User: How can a nanobody grip a site where greasy and aromatic side chains lie among polar and charged ones? The target is L-rhamnose mutarotase from Leifsonia poae.

Target sequence: MLLPMSADAQTRRVAFQLRVKPDRLDEYLDRHTAVWPEFLAEMEAAGVRNYSIFSRGDGVLFGYYECDDPAASQAQLTATDVDARWQAEMEEFFDRSQAGVEGFTDLVEVFNLDAQLSRARAEGFTG

Starting nanobody: EVQLQESGGGLVQAGGSLRLSCAASGSSFRSLMAGWYRQAPGKQREVVAVIEGTVDTYYVDSVKGRFTISRDNAKNTVYLQMNSLKPEDTAVYYCNVQGPILFSFDEWGKGTLVTVSS

Computed backbone of the complex, before any changes:
Amino acid sequence: MLLPMSADAQTRRVAFQLRVKPDRLDEYLDRHTAVWPEFLAEMEAAGVRNYSIFSRGDGVLFGYYECDDPAASQAQLTATDVDARWQAEMEEFFDRSQAGVEGFTDLVEVFNLDAQLSRARAEGFTG
Amino acid sequence: EVQLQESGGGLVQAGGSLRLSCAASGSSFRSLMAGWYRQAPGKQREVVAVIEGTVDTYYVDSVKGRFTISRDNAKNTVYLQMNSLKPEDTAVYYCNVQGPILFSFDEWGKGTLVTVSS
């Protein structure tokens, strides 16, 4: 708190794990090759940046995005019609009666290169 | 299946307080974004408060400083502490849980009525 925080210090990094029905994985991935432009625009307007989803190939996926205020971004998106329409189309890919479908797992950040370099340089590291 | 049940609504005089509770069953509640929304007669549903994890919160401007959202992951429960209530807070309050943006689907409770009298 003694030094000015950089713009990167305000960025929140959100990572999570989730599972879709394994026999529906290829269809789920295909639906994400061309997400509706209206929804893309709403995500950008809500401050979501660098959103990627990675497939492990067995129905487990990992997501990562950046924003300044995750709760505010989610609240803004939840208010849109396009989010409601997207959720209605995605419901079939999840088994809501099983722990794997209901078990969205937030992942804890344990390392970020830029954050550690910035802190080290602010504290006197010269490389 | 995830089921959400709200409680704690009722009639209260302006200036008073209520605490709403939303109990979730059958899910990994701690891994979800949870929130409270409200709908007054003849109006659209609006966000009141959202919590991600235990510390990342958002409030609509009209309730900042008066309402506090919190959660107890051991009990799979989210709370809304409502202080300094005003007649314009009168609405049906709904709890909601959601997964991550883009990938998610949501569950809504059936609602609990809050009436704030002058």

Reply: It has to cover the nonpolar surface while giving buried polar groups hydrogen-bond partners. All structures and outcomes here are computed, with predicted complexes judged at their interface, and none is measured. Numbering runs sequentially along each chain, without an antibody scheme, and every replacement is in the binder.

User: What do R30N and F105A do to the starting design?

Reply: The variant scores level with it. CDR1 position 30 has no lasting contact either way. In CDR3, A105 gives up packing against target R96 and V101 but forms a backbone hydrogen bond to target Q87, which may compensate. Neither replacement is kept.

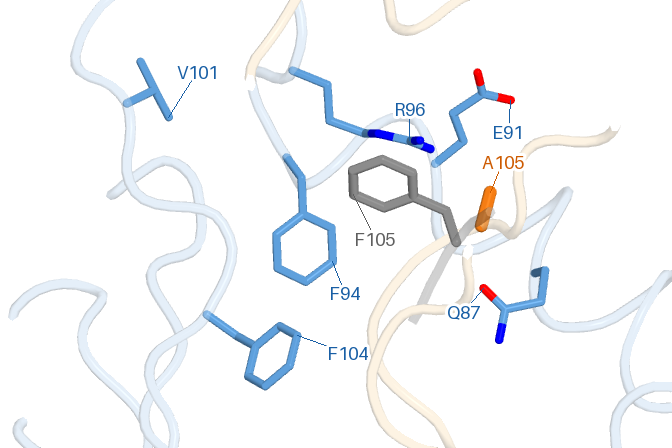
F105A near target Q87, R96 and V101, with the old side chain gray, the new one orange and target residues blue. These views use one predicted model apiece and draw its polar contacts as dashes; a bond that most other predictions lack is treated as absent in the text.

User: What about G26R with G99D?

Reply: That is a large predicted loss. Binder G26 in CDR1 has no regular partner, while G99 in CDR3 hydrogen-bonds through its backbone to target Q74. Aspartate might crowd that spot, but the variant's placement is too uncertain to read new contacts or assign blame.

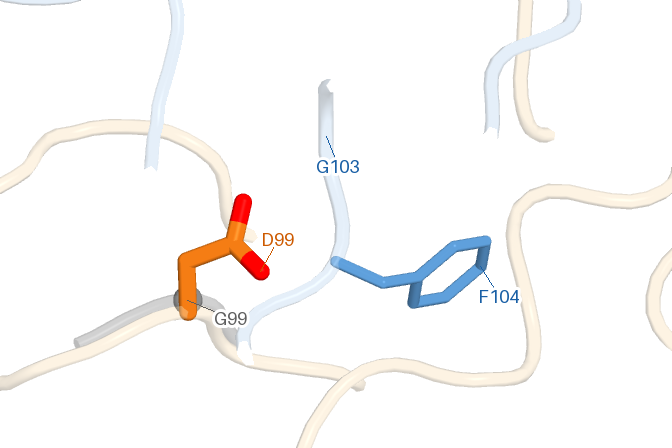
G99D near target G103 and F104.

User: And S28H?

Reply: The modelled interaction is essentially unchanged. The CDR1 serine only grazes target E102, and histidine only grazes target R96 and Q98, so the position seems peripheral. The starting design remains the current lead.

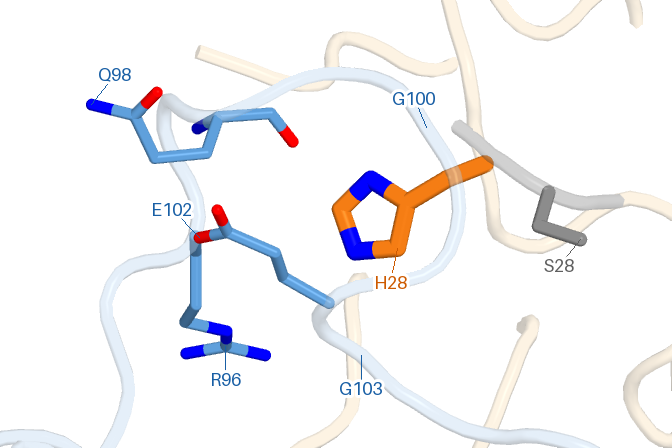
S28H near target R96, Q98 and E102.

User: How does F103S fare?

Reply: It outperforms the start in silico and becomes the current lead. The CDR3 phenylalanine sits against target L18, Y28, F94 and F104; serine loses that packing and makes a backbone hydrogen bond to target Y28. Although a ring looks suited to such neighbours, a smaller residue may let the loop settle better.

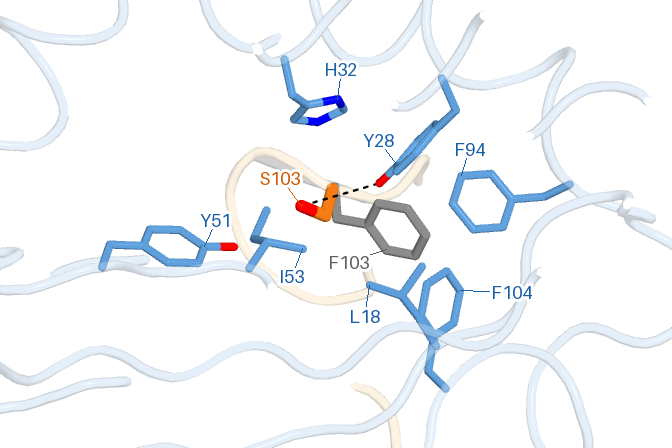
F103S among target L18, Y28, F94 and F104.

User: What happens with L32S and P100L?

Reply: They score about even with the current lead and are left out. In CDR1, position 32 trades packing on target F104 for hydrogen bonds to target D106. In CDR3, leucine covers target F16 and F104 as proline does, suggesting either nonpolar shape serves.

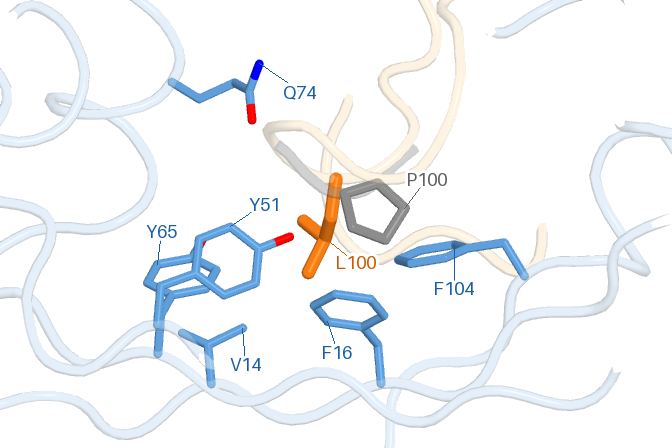
P100L beside target F16 and F104.

User: And S104D with E107P, both in CDR3?

Reply: The modelled interaction gets weaker. Binder S104 rests against target F104, whereas aspartate only brushes target Q87, M90 and F94. Proline removes the salt bridge to target R96, and binder Q98 loses its hydrogen bonds to target Q74 and T78. Either replacement could be responsible.

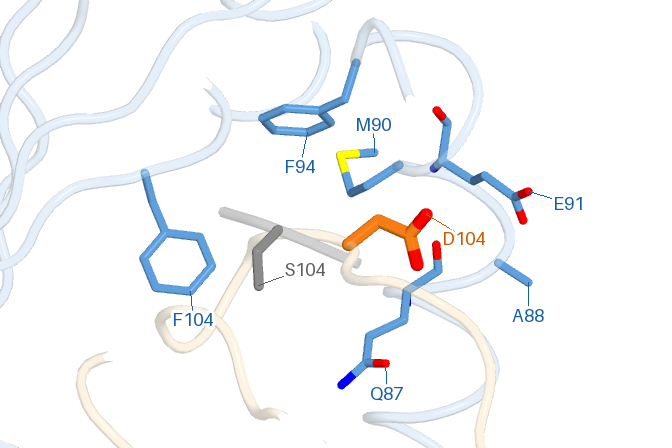
S104D near target Q87, M90, F94 and F104.

User: What about M33T and S104I?

Reply: This variant scores below the current lead. In CDR1, threonine keeps methionine's contact with target Q74 but not A71. Isoleucine moves from target F104 to Q87, M90 and F94, while binder L102 loses target H32 and V35. The added bulk may displace the loop, though M33T could contribute.

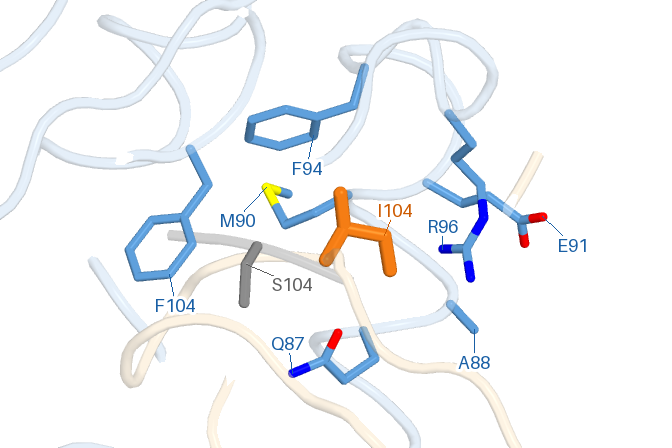
S104I near target Q87, M90 and F94.

User: How do Y58I and S104H do?

Reply: They underperform badly in silico. The CDR2 tyrosine lies across target A71, A72 and A75, while isoleucine reaches only A71. Histidine leaves target F104 and hydrogen-bonds to target Y28 and Q87, but binder L102 again loses target H32 and V35. The new bonds apparently cannot offset the lost packing.

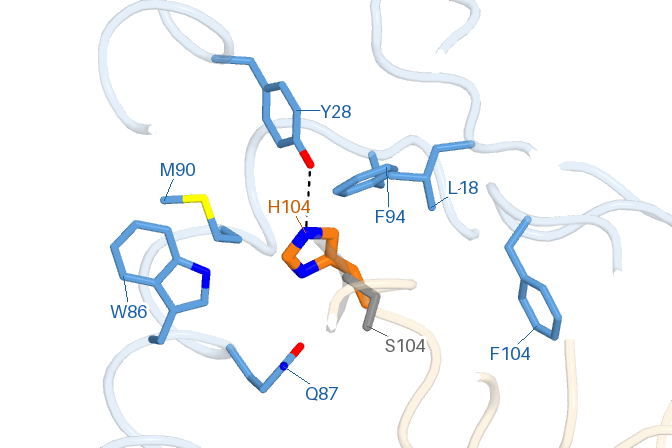
S104H near target Y28, Q87, M90 and F94.

User: And S27Q with L32I, in CDR1?

Reply: There is no clear predicted change. Serine skims target S97 and Q98, and glutamine finds no stable partner. Position 32 shifts from target F104 to F16, a similar aromatic contact. The current lead stays.

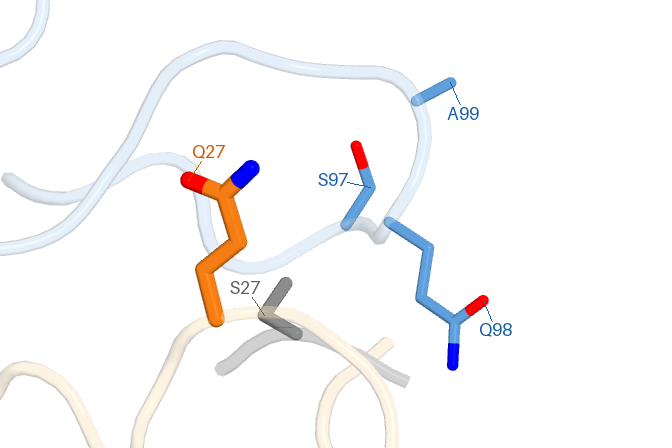
S27Q near target S97 and Q98.

User: What do I101P and S103G do?

Reply: This CDR3 pair ties with the current lead and is not kept. Proline retains isoleucine's packing on target M43, Y51, Y65 and L77 and its backbone bond to Y51, so this pocket seems to accept another nonpolar shape. Position 103 switches its backbone bond from target Y28 to Q87.

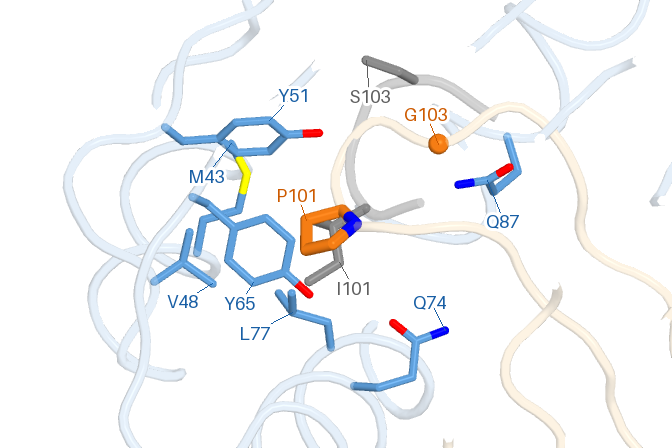
I101P and S103G near target M43, Y51, Y65, L77 and Q87.

User: What about Q98E and S104G?

Reply: Together they give a large predicted gain and join the current lead. Like glutamine, the CDR3 glutamate hydrogen-bonds to target Q74 and T78, and its charge may make it a better acceptor. Glycine gives up packing on target F104 for a backbone bond to target Q87, and binder L102 gains one to target H32. The loop may seat more closely, but the two contributions cannot be separated.

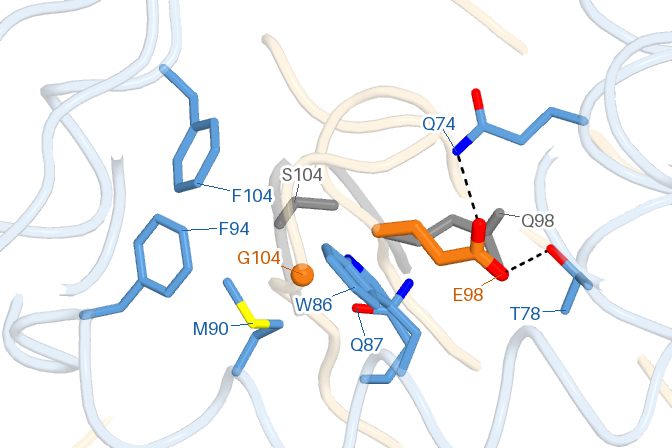
Q98E and S104G near target Q74, T78, Q87 and F104.

User: And G104R?

Reply: The modelled interaction gets much weaker. Arginine forms a salt bridge with target D83 and a hydrogen bond to target T78. However, glycine's backbone bond to target Q87 disappears, as do those from binder L102, S103 and F105 to target H32, Y28 and Q87. This single replacement suggests that backbone fit outweighs what a long side chain can reach.

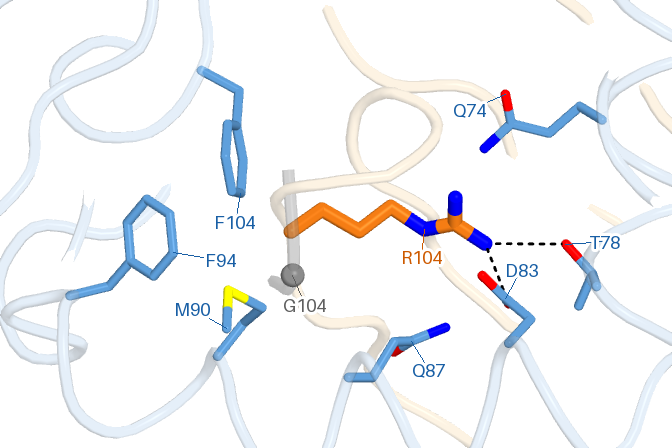
G104R near target T78, D83 and Q87.

User: How do I101N and F105L fare?

Reply: They score far below the current lead. Asparagine hydrogen-bonds to target Q74 but loses isoleucine's packing on target M43, Y51 and Y65. Leucine keeps target F94 and F104 but loses R96. A polar amide in a greasy pocket is a plausible cost, though it is not isolated.

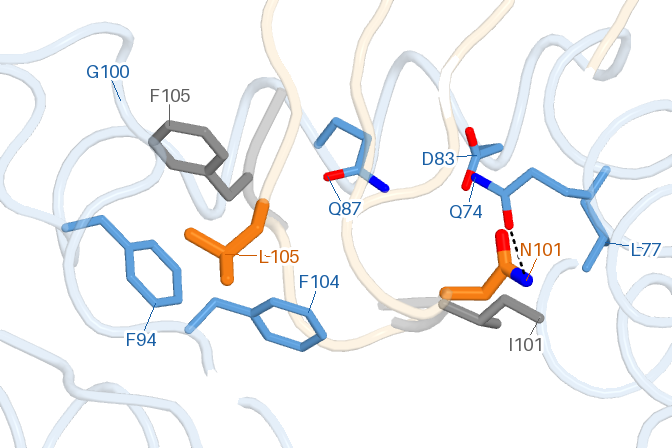
I101N and F105L near target Q74, L77, F94 and F104.

User: What about M33S with G104D?

Reply: The predicted loss is large. Serine keeps target Q74 but loses methionine's contact with A71. Aspartate replaces the backbone bond to target Q87 with a hydrogen bond to W86, putting charge against nonpolar target M90 and F94. That fits a cramped position 104, although M33S may share the cost.

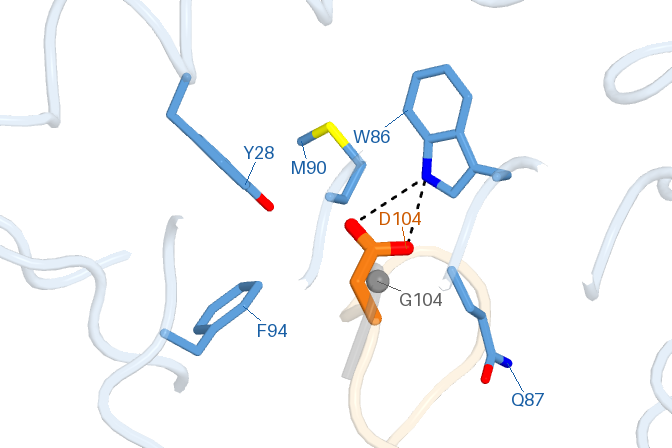
G104D near target W86, Q87, M90 and F94.

User: And F105Y?

Reply: It matches the current lead in silico and is not adopted. Both rings lie against target F94, R96 and F104, with the same backbone bond to target Q87. The hydroxyl appears to add nothing.

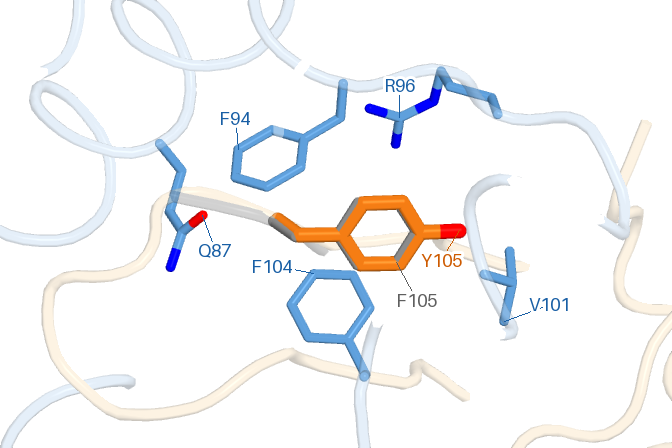
F105Y beside target Q87, F94, R96 and F104.

User: What do D56S and I101L do?

Reply: The modelled interaction holds steady, and neither is kept. CDR2 position 56 loses its salt bridge to target R12, but binder E52 picks one up, possibly compensating. Leucine loses target M43 yet still packs against target Y51, Y65 and L77, preserving a nonpolar fit.

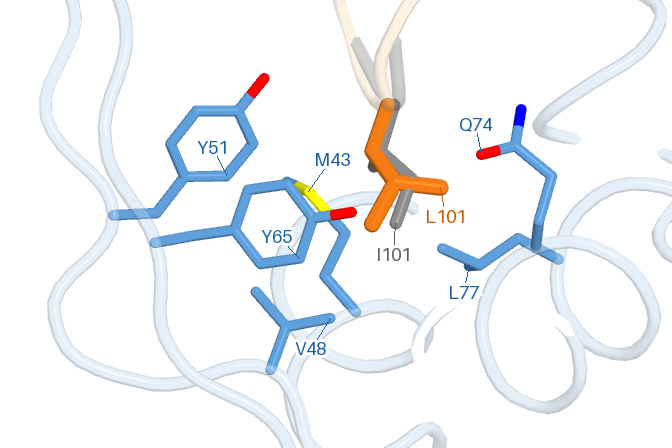
I101L among target M43, Y51, Y65 and L77.

User: How about E98Q and F105N?

Reply: The variant underperforms by a wide margin in silico. Glutamine touches target Q74 but loses glutamate's hydrogen bonds to Q74 and T78. Asparagine loses the ring's contact with target R96 and sits against target F94 and F104, unlikely partners for an amide. Either change could matter.

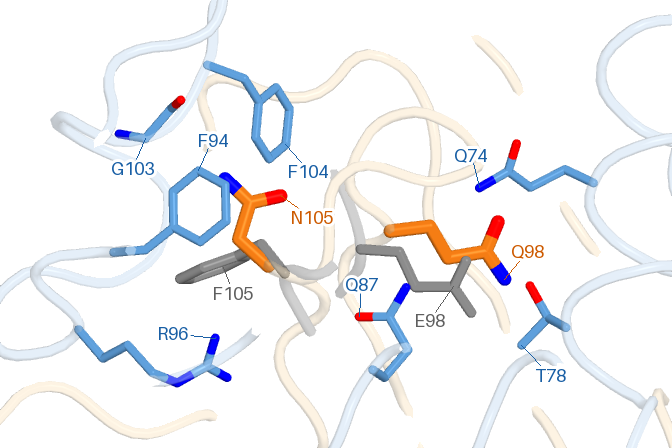
E98Q and F105N near target Q74, T78, F94 and R96.

User: And G26H with E52L?

Reply: The modelled interaction gets stronger, and both enter the current lead. Position 26 only grazes target Q98 before and after. In CDR2, glutamate sits near the like-charged target D106, whereas leucine packs against target P70. Trading repulsion for nonpolar contact is the likelier explanation, though E52L is not tested alone.

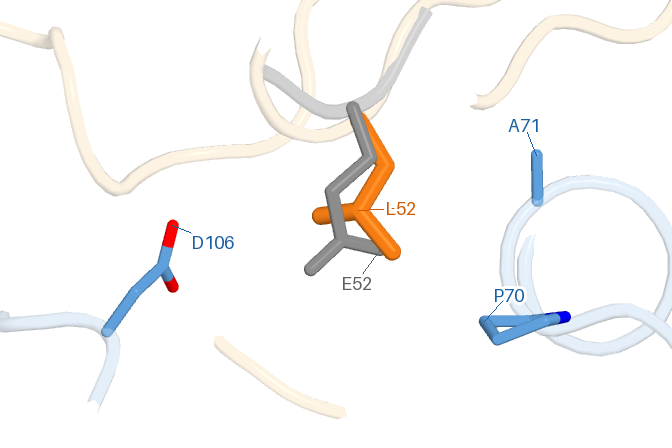
E52L near target P70, A71 and D106.

User: Which design is best overall, and what does this target want?

Reply: The best carries G26H, E52L, Q98E, F103S and S104G. It scores far above the start, with a confidently predicted interface.

Final sequence: EVQLQESGGGLVQAGGSLRLSCAASHSSFRSLMAGWYRQAPGKQREVVAVILGTVDTYYVDSVKGRFTISRDNAKNTVYLQMNSLKPEDTAVYYCNVEGPILSGFDEWGKGTLVTVSS

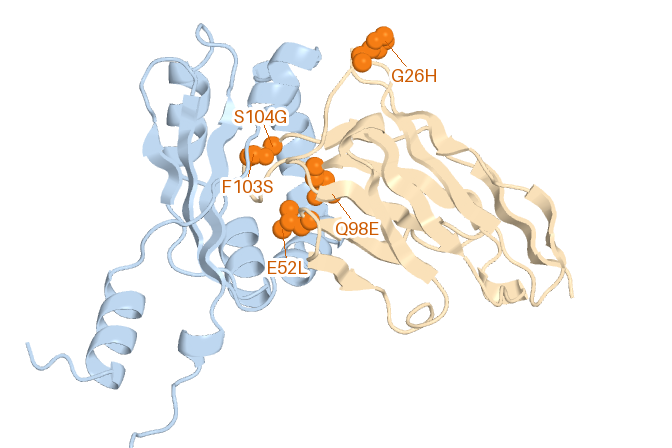
The whole final complex, with the target pale blue, the binder pale orange and side chains differing from the start as orange spheres.

The predictions favor an interface carried by CDR3. Binder 101 suits a nonpolar side chain against target Y51, Y65 and L77, while binder L102, never varied, packs against target V35, F39, M43 and W86. They favor a small residue at binder 103, glycine at 104, and glutamate at 98 facing target Q74 and T78. Phenylalanine and tyrosine serve equally at binder 105, though alanine is tolerated in the starting design. In CDR2, they favor leucine at 52 against target P70 and keeping Y58 over target A71, A72 and A75.

The clearest thing to avoid is a bulky or charged residue at binder 104, even one that makes new contacts. With less certainty, because these changes come in pairs, the predictions also disfavor asparagine at binder 101, aspartate at 99, shortening M33 and removing the salt bridge between binder E107 and target R96.